The target was a DUF6699 domain-containing protein from Gloeophyllaceae, with the sequence: MPFVTLHSLLRYSHFRRSGCRILWDVRSDPHHGSVRHYRSYQPLSYARLAEFATRPPVYSMTIKCNVFPFPASWRIYVANPRGVCVLDVLLAIAHALRTPVTRAEWQRLSRKQREGVGAAFNQRWSHSPDAYYERSRGVRRIDCLQRHTRFAGLSRSWDAPYMWTMTLARQR

The starting design was a 67-residue minibinder: MITVEQLREAFKNFNGEYLDIYEELKDMLKEGKKEISLEELKELSKNLKKPYKEEFKEVIKILEKKQ

The site lay mostly in loops, and the starting design gathered around target S13, H14 and F15. From helix 2 of the binder, I21 packed against H14 and F15, L25 rested on F15, and E24 hydrogen-bonded to S13 and H14. Binder L44 in helix 3, L48 in the following loop and Y52 in helix 4 completed the enclosure of the two rings. All structures and binding outcomes described here came from computation, not experiment. Each step was compared with the template, meaning the best design up to that point.

Step 1 introduced E24D, and the predicted effect on affinity was detrimental. Binder E24 had hydrogen-bonded to target S13 and H14, including the H14 backbone, while lying against S13 and F15. The variant could not be placed reliably on the target. Aspartate keeps the charge but is one methylene shorter, so it probably lacked the necessary reach.

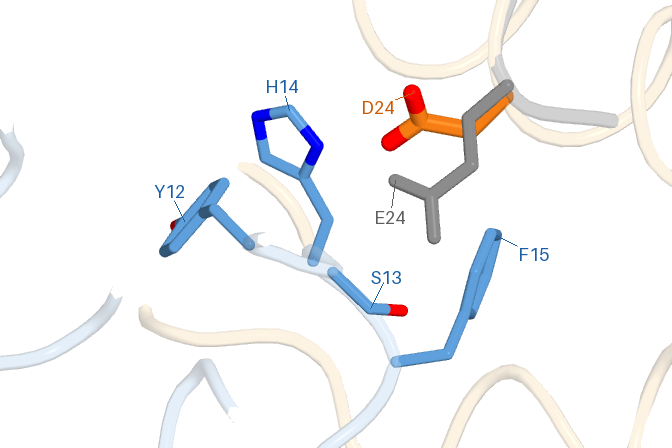
E24D overlaid on the template's pose near target Y12, S13, H14 and F15, with the old side chain gray, the new one orange and target residues blue. These views use one predicted model apiece and draw its polar contacts as dashes; the text counts only contacts that most of the models share.

Where E31M, L48Q and Y52W were made together, in step 2, predicted affinity fell sharply. Binder L48 had covered target H14 and F15, Y52 had leaned on H14, and E31 had only grazed target R11. No dependable pose emerged. A polar glutamine or a bulkier tryptophan could each have disturbed the enclosure, but the individual effects were not separable.

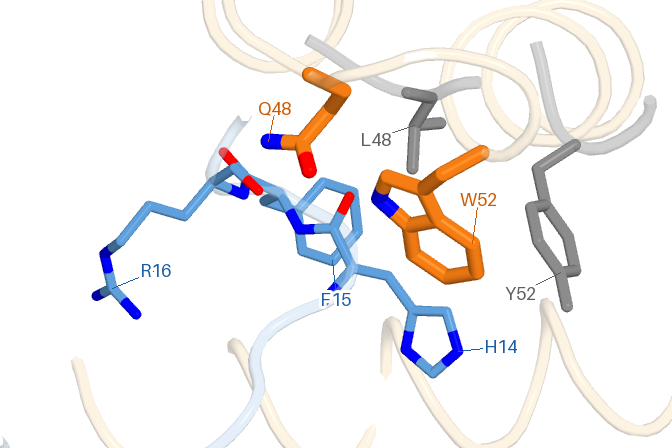
Y52W and L48Q overlaid on the template's pose beside target H14, F15 and R16.

Step 3 evaluated I21K, which gave a looser predicted binder than the template. Isoleucine had offered a nonpolar surface to target H14 and F15, and with lysine the binding mode became uncertain. A charged amine is costly to bury and was probably a poor partner for these rings.

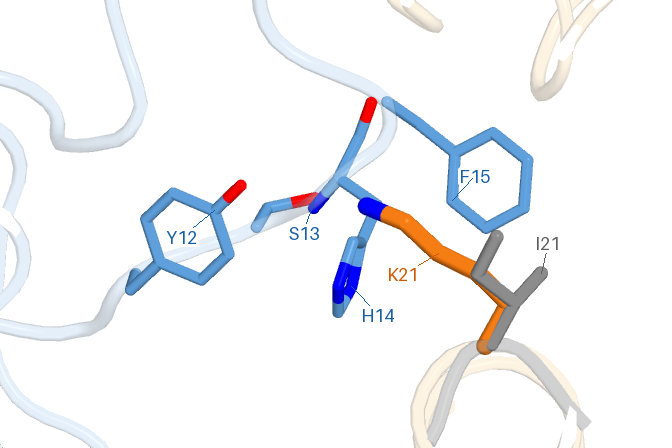
I21K overlaid on the template's pose near target Y12, S13, H14 and F15.

The computed effect of S45Y, in step 4, was unfavorable. Binder S45, in helix 3, had made only glancing contact with target F15, and the variant had no well-defined pose. So marginal a contact did not explain the loss, although a large ring may have crowded the binder's own packing.

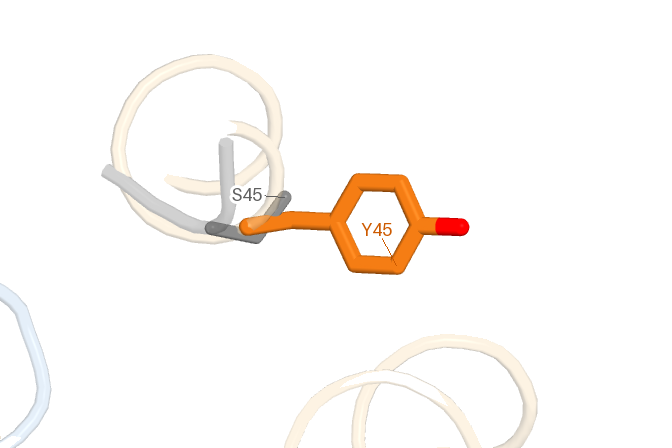
S45Y overlaid on the template's pose, with no target residue near enough to be drawn.

With L44Y, in step 5, modelled affinity slipped. Binder L44 had lain against target F15, and the tyrosine variant did not settle into a convincing complex. Its larger, rigid ring and polar hydroxyl may have fitted poorly where leucine had sufficed.

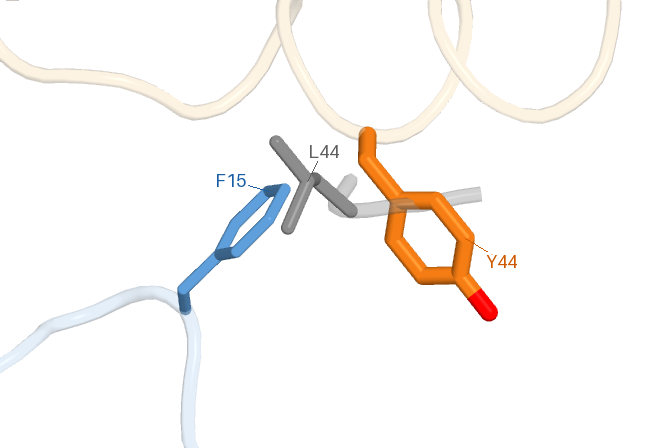
L44Y shown with target F15.

Step 6 combined I2V, N13V and L38I, and the result was expected to bind more loosely than the template. None of these binder positions, two in loops and one in helix 3, had been in steady contact with the target, yet the pose became unreliable. The contacts offered no explanation, and no single substitution could be blamed.

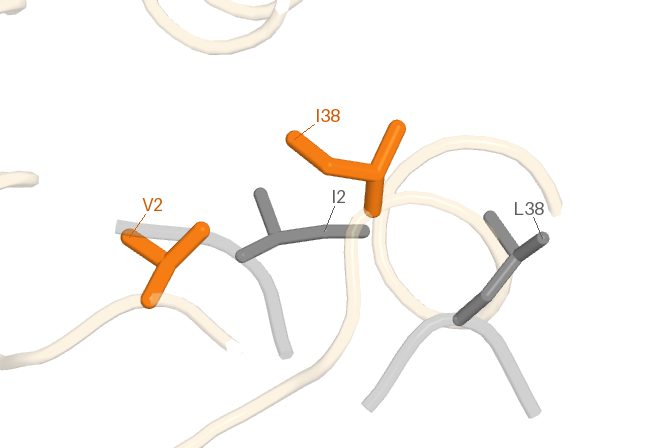
I2V and L38I, with no target residue close enough to appear.

In step 7, the predicted effect of L25F was detrimental. Binder L25 had packed against target F15, and the variant yielded no trustworthy placement. Phenylalanine kept the position hydrophobic, which suggested that size and shape also mattered here.

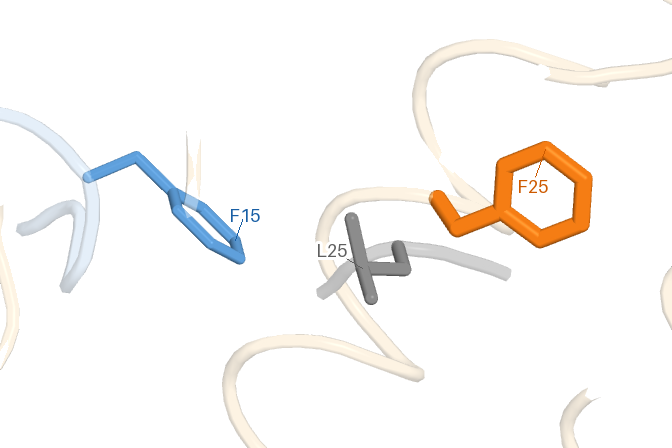
L25F overlaid on the template's pose next to target F15.

Where L25K was made, in step 8, computed affinity dropped steeply. The complex was again poorly defined. Lysine replaced the nonpolar partner of target F15 with a charged one, and the heavier penalty suggested that charge was tolerated even less than extra bulk.

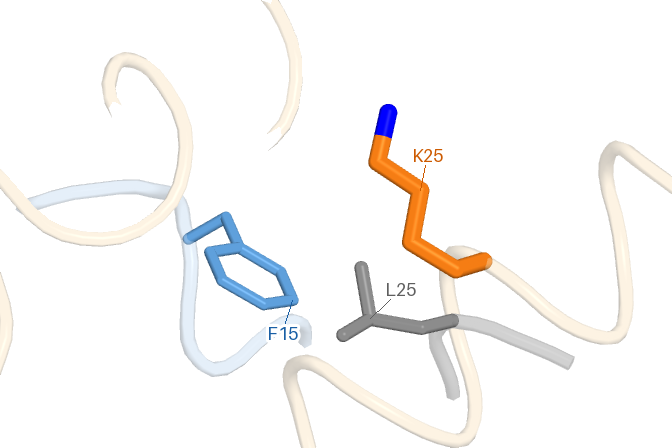
L25K overlaid on the template's pose next to target F15.

Step 9 tested E24P, which produced a far looser predicted binder than the template. No reliable pose was found. Proline could not reproduce the glutamate's side-chain hydrogen bonds to target S13 and H14 and, lacking a backbone NH, probably also distorted helix 2. The starting design remained the template.

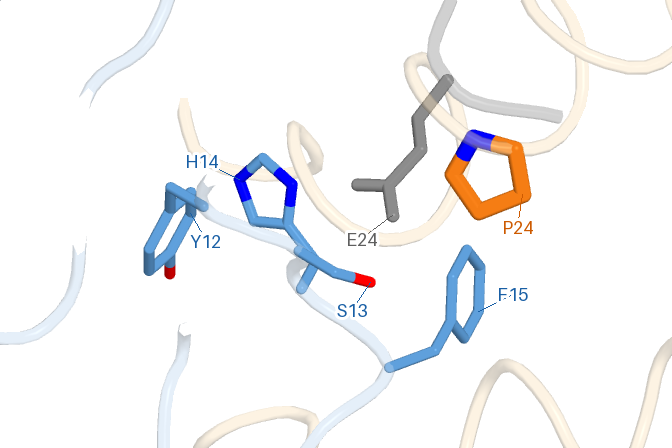
E24P overlaid on the template's pose near target Y12, S13, H14 and F15.

The predicted effect of G16Y, in step 10, was beneficial. Neither the glycine nor the tyrosine, early in helix 2, touched the target steadily at this stage. The pose shifted, however: binder D20 now packed against and hydrogen-bonded to target H14, and binder N47 bonded to the backbone of target F15. The gain therefore appeared indirect, perhaps because replacing a flexible glycine steadied the helix. G16Y was carried forward.

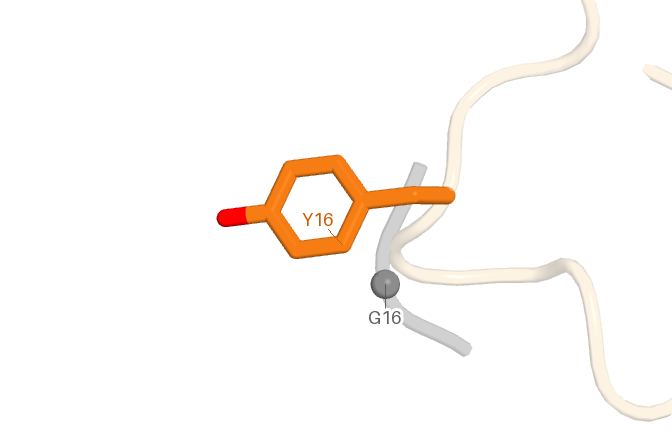
G16Y, with no target residue within drawing distance.

With I21S, in step 11, expected affinity declined markedly. The isoleucine had packed against target H14 and F15, whereas the serine variant could not be positioned with any certainty. A small, polar side chain probably left a gap beside the rings. Together with I21K, this pointed to a need for nonpolar bulk.

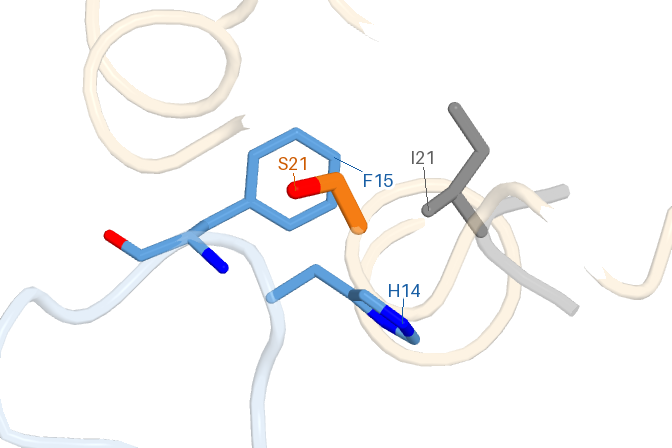
I21S overlaid on the template's pose beside target H14 and F15.

Step 12 examined L48F, and the variant was predicted to bind far more loosely than the template. Binder L48 had contacted both target H14 and F15, and with phenylalanine no clear binding mode remained. As at binder positions 25 and 44, an aromatic ring seemed a poor replacement for leucine around F15.

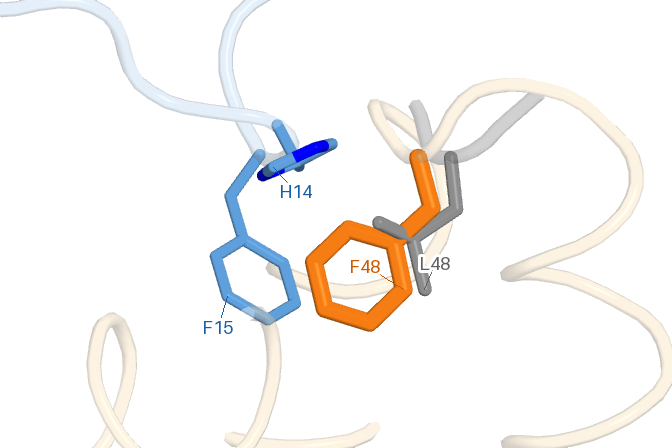
L48F overlaid on the template's pose beside target H14 and F15.

In step 13, the computed effect of Y18F was favorable. This helix 2 position had no steady target contact with or without its hydroxyl. The only new interaction brought binder K26 near target R55, a pairing of like charges that would not be expected to help, so the contacts left the gain unexplained. Y18F joined the template.

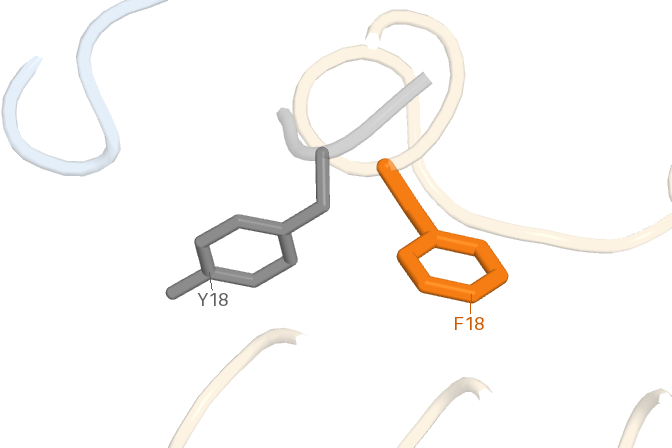
Y18F, with the earlier binder overlaid on the new pose and no target residue near enough to be drawn.

Where I21L was made, in step 14, predicted affinity climbed. Leucine packed against target H14 and F15 as isoleucine had, while binder F18 gained contact with target W158 and binder F56 with target F15. Leucine retains the nonpolar volume that serine lacked, without the charge of lysine. Its different branching suits a helix better and may have let neighboring side chains close in on the target. I21L was retained.

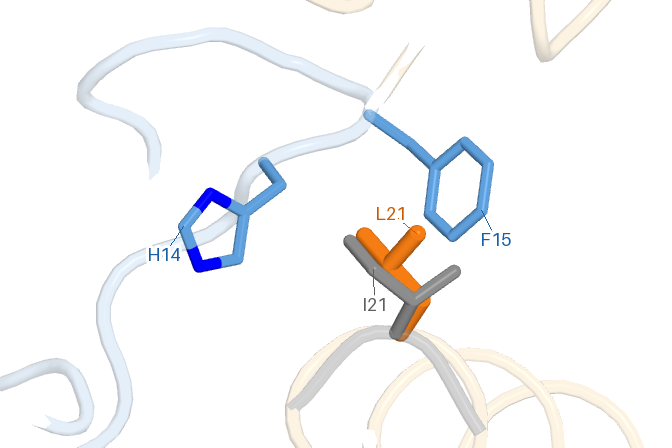
I21L shown with target H14 and F15.

Step 15 evaluated F14L, E17H and K34G together, and gave a tighter predicted binder than the template. Binder loop positions 14 and 34 had no steady target contact before or after. In helix 2, E17 had by then been resting on target W158; histidine kept that contact, added packing against target R156 and hydrogen-bonded to the backbone of target S157. An imidazole can both stack and hydrogen-bond, making E17H a plausible contributor, although it was not tested alone. All three substitutions were carried forward.

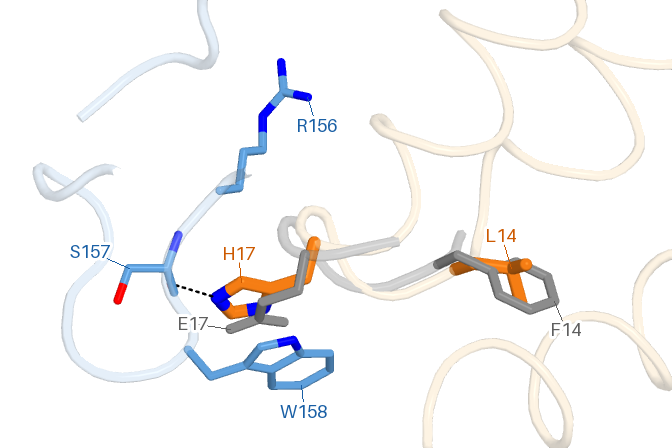
E17H and F14L shown with target R156, S157 and W158.

The modelled effect of F18H, D20Y and N47R, combined in step 16, was strongly detrimental. Binder F18 had packed on target W158, and histidine lost that contact. Binder D20 had formed a salt bridge with target R156, hydrogen-bonded to its backbone and to target H14, and packed against target S155. Tyrosine still packed against and hydrogen-bonded to R156 and reached target F3 and the V4 backbone, but gave up the salt bridge and the H14 and S155 contacts. Binder R47 kept the asparagine's bond to the target F15 backbone.

Elsewhere, binder Y16 lost a hydrogen bond it had acquired to the target P161 backbone, and binder E23 disengaged from target T5. New packing of binder E24 on target H14 and a salt bridge from binder E31 to target R16 evidently did not compensate. Losing the carboxylate between H14 and R156 was a plausible cause, but its share could not be isolated.

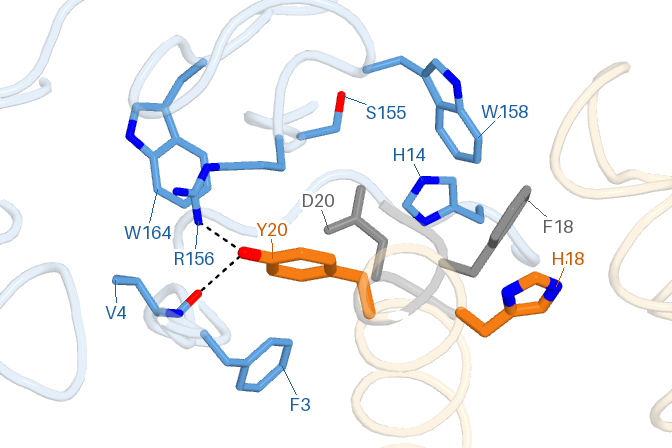
D20Y and F18H shown with target F3, V4, H14, S155, R156, W158 and W164.

With L19K, E23D and S45M, in step 17, predicted affinity slipped. Binder L19 had packed against target F3, whereas lysine left F3 and merely brushed the like-charged target R156. Binder D23 preserved the glutamate's salt bridge with R156 and its packing on target T5, but not the hydrogen bond to T5. Methionine lost the serine's faint contact with target F15. The missing nonpolar contact and the shorter acid may both have contributed, and the template was left unchanged.

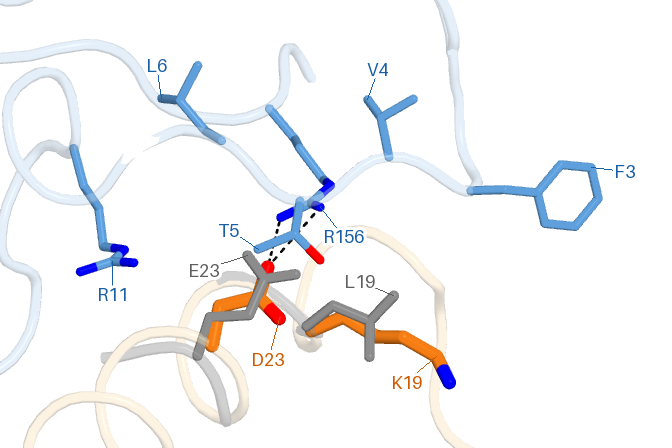
E23D and L19K shown with target F3, V4, T5, L6, R11 and R156.

The best design overall came from step 15 and carried F14L, G16Y, E17H, Y18F, I21L and K34G. It was predicted to bind far better than the starting design, with a confidently modelled interface.

Its sequence was: MITVEQLREAFKNLNYHFLDLYEELKDMLKEGKGEISLEELKELSKNLKKPYKEEFKEVIKILEKKQ

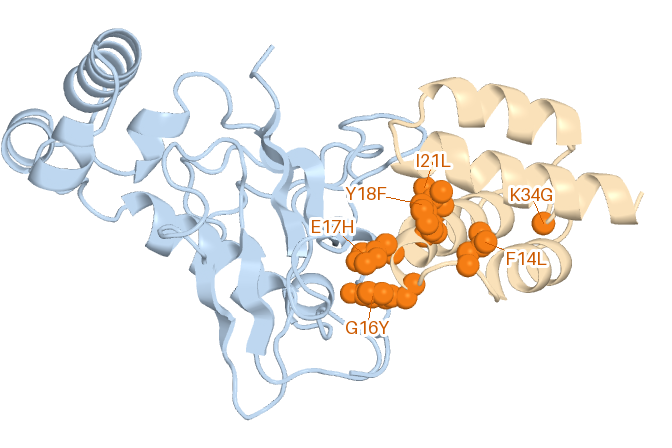
The whole final complex, with the target pale blue, the binder pale orange and side chains that differ from the start as orange spheres.

Overall, the predictions favored a snug, largely nonpolar enclosure for target H14 and F15, built from leucines at binder positions 21, 25, 44 and 48 and supported by Y52 and F56. Around it they favored full-length glutamate at position 24 for target S13 and the adjoining backbone, while binder N47 bonded to the F15 backbone. In the best model, acidic side chains met the target's arginines: binder D20 and E23 paired with R156, D27 with R11 and E31 with R21. Binder Y16, H17, F18, P51 and Y52 laid rings against the target stretch containing R156, W158 and P161, and binder L19 covered target F3, although several of these roles rested on contacts or combined substitutions only.

The predictions disfavored lysine at binder positions 21 and 25, serine at 21, aromatic rings at 25, 44, 45 and 48, and aspartate or proline at 24. More tentatively, they argued against removing the charge at 20, shortening the acid at 23, or making 18 and 19 polar.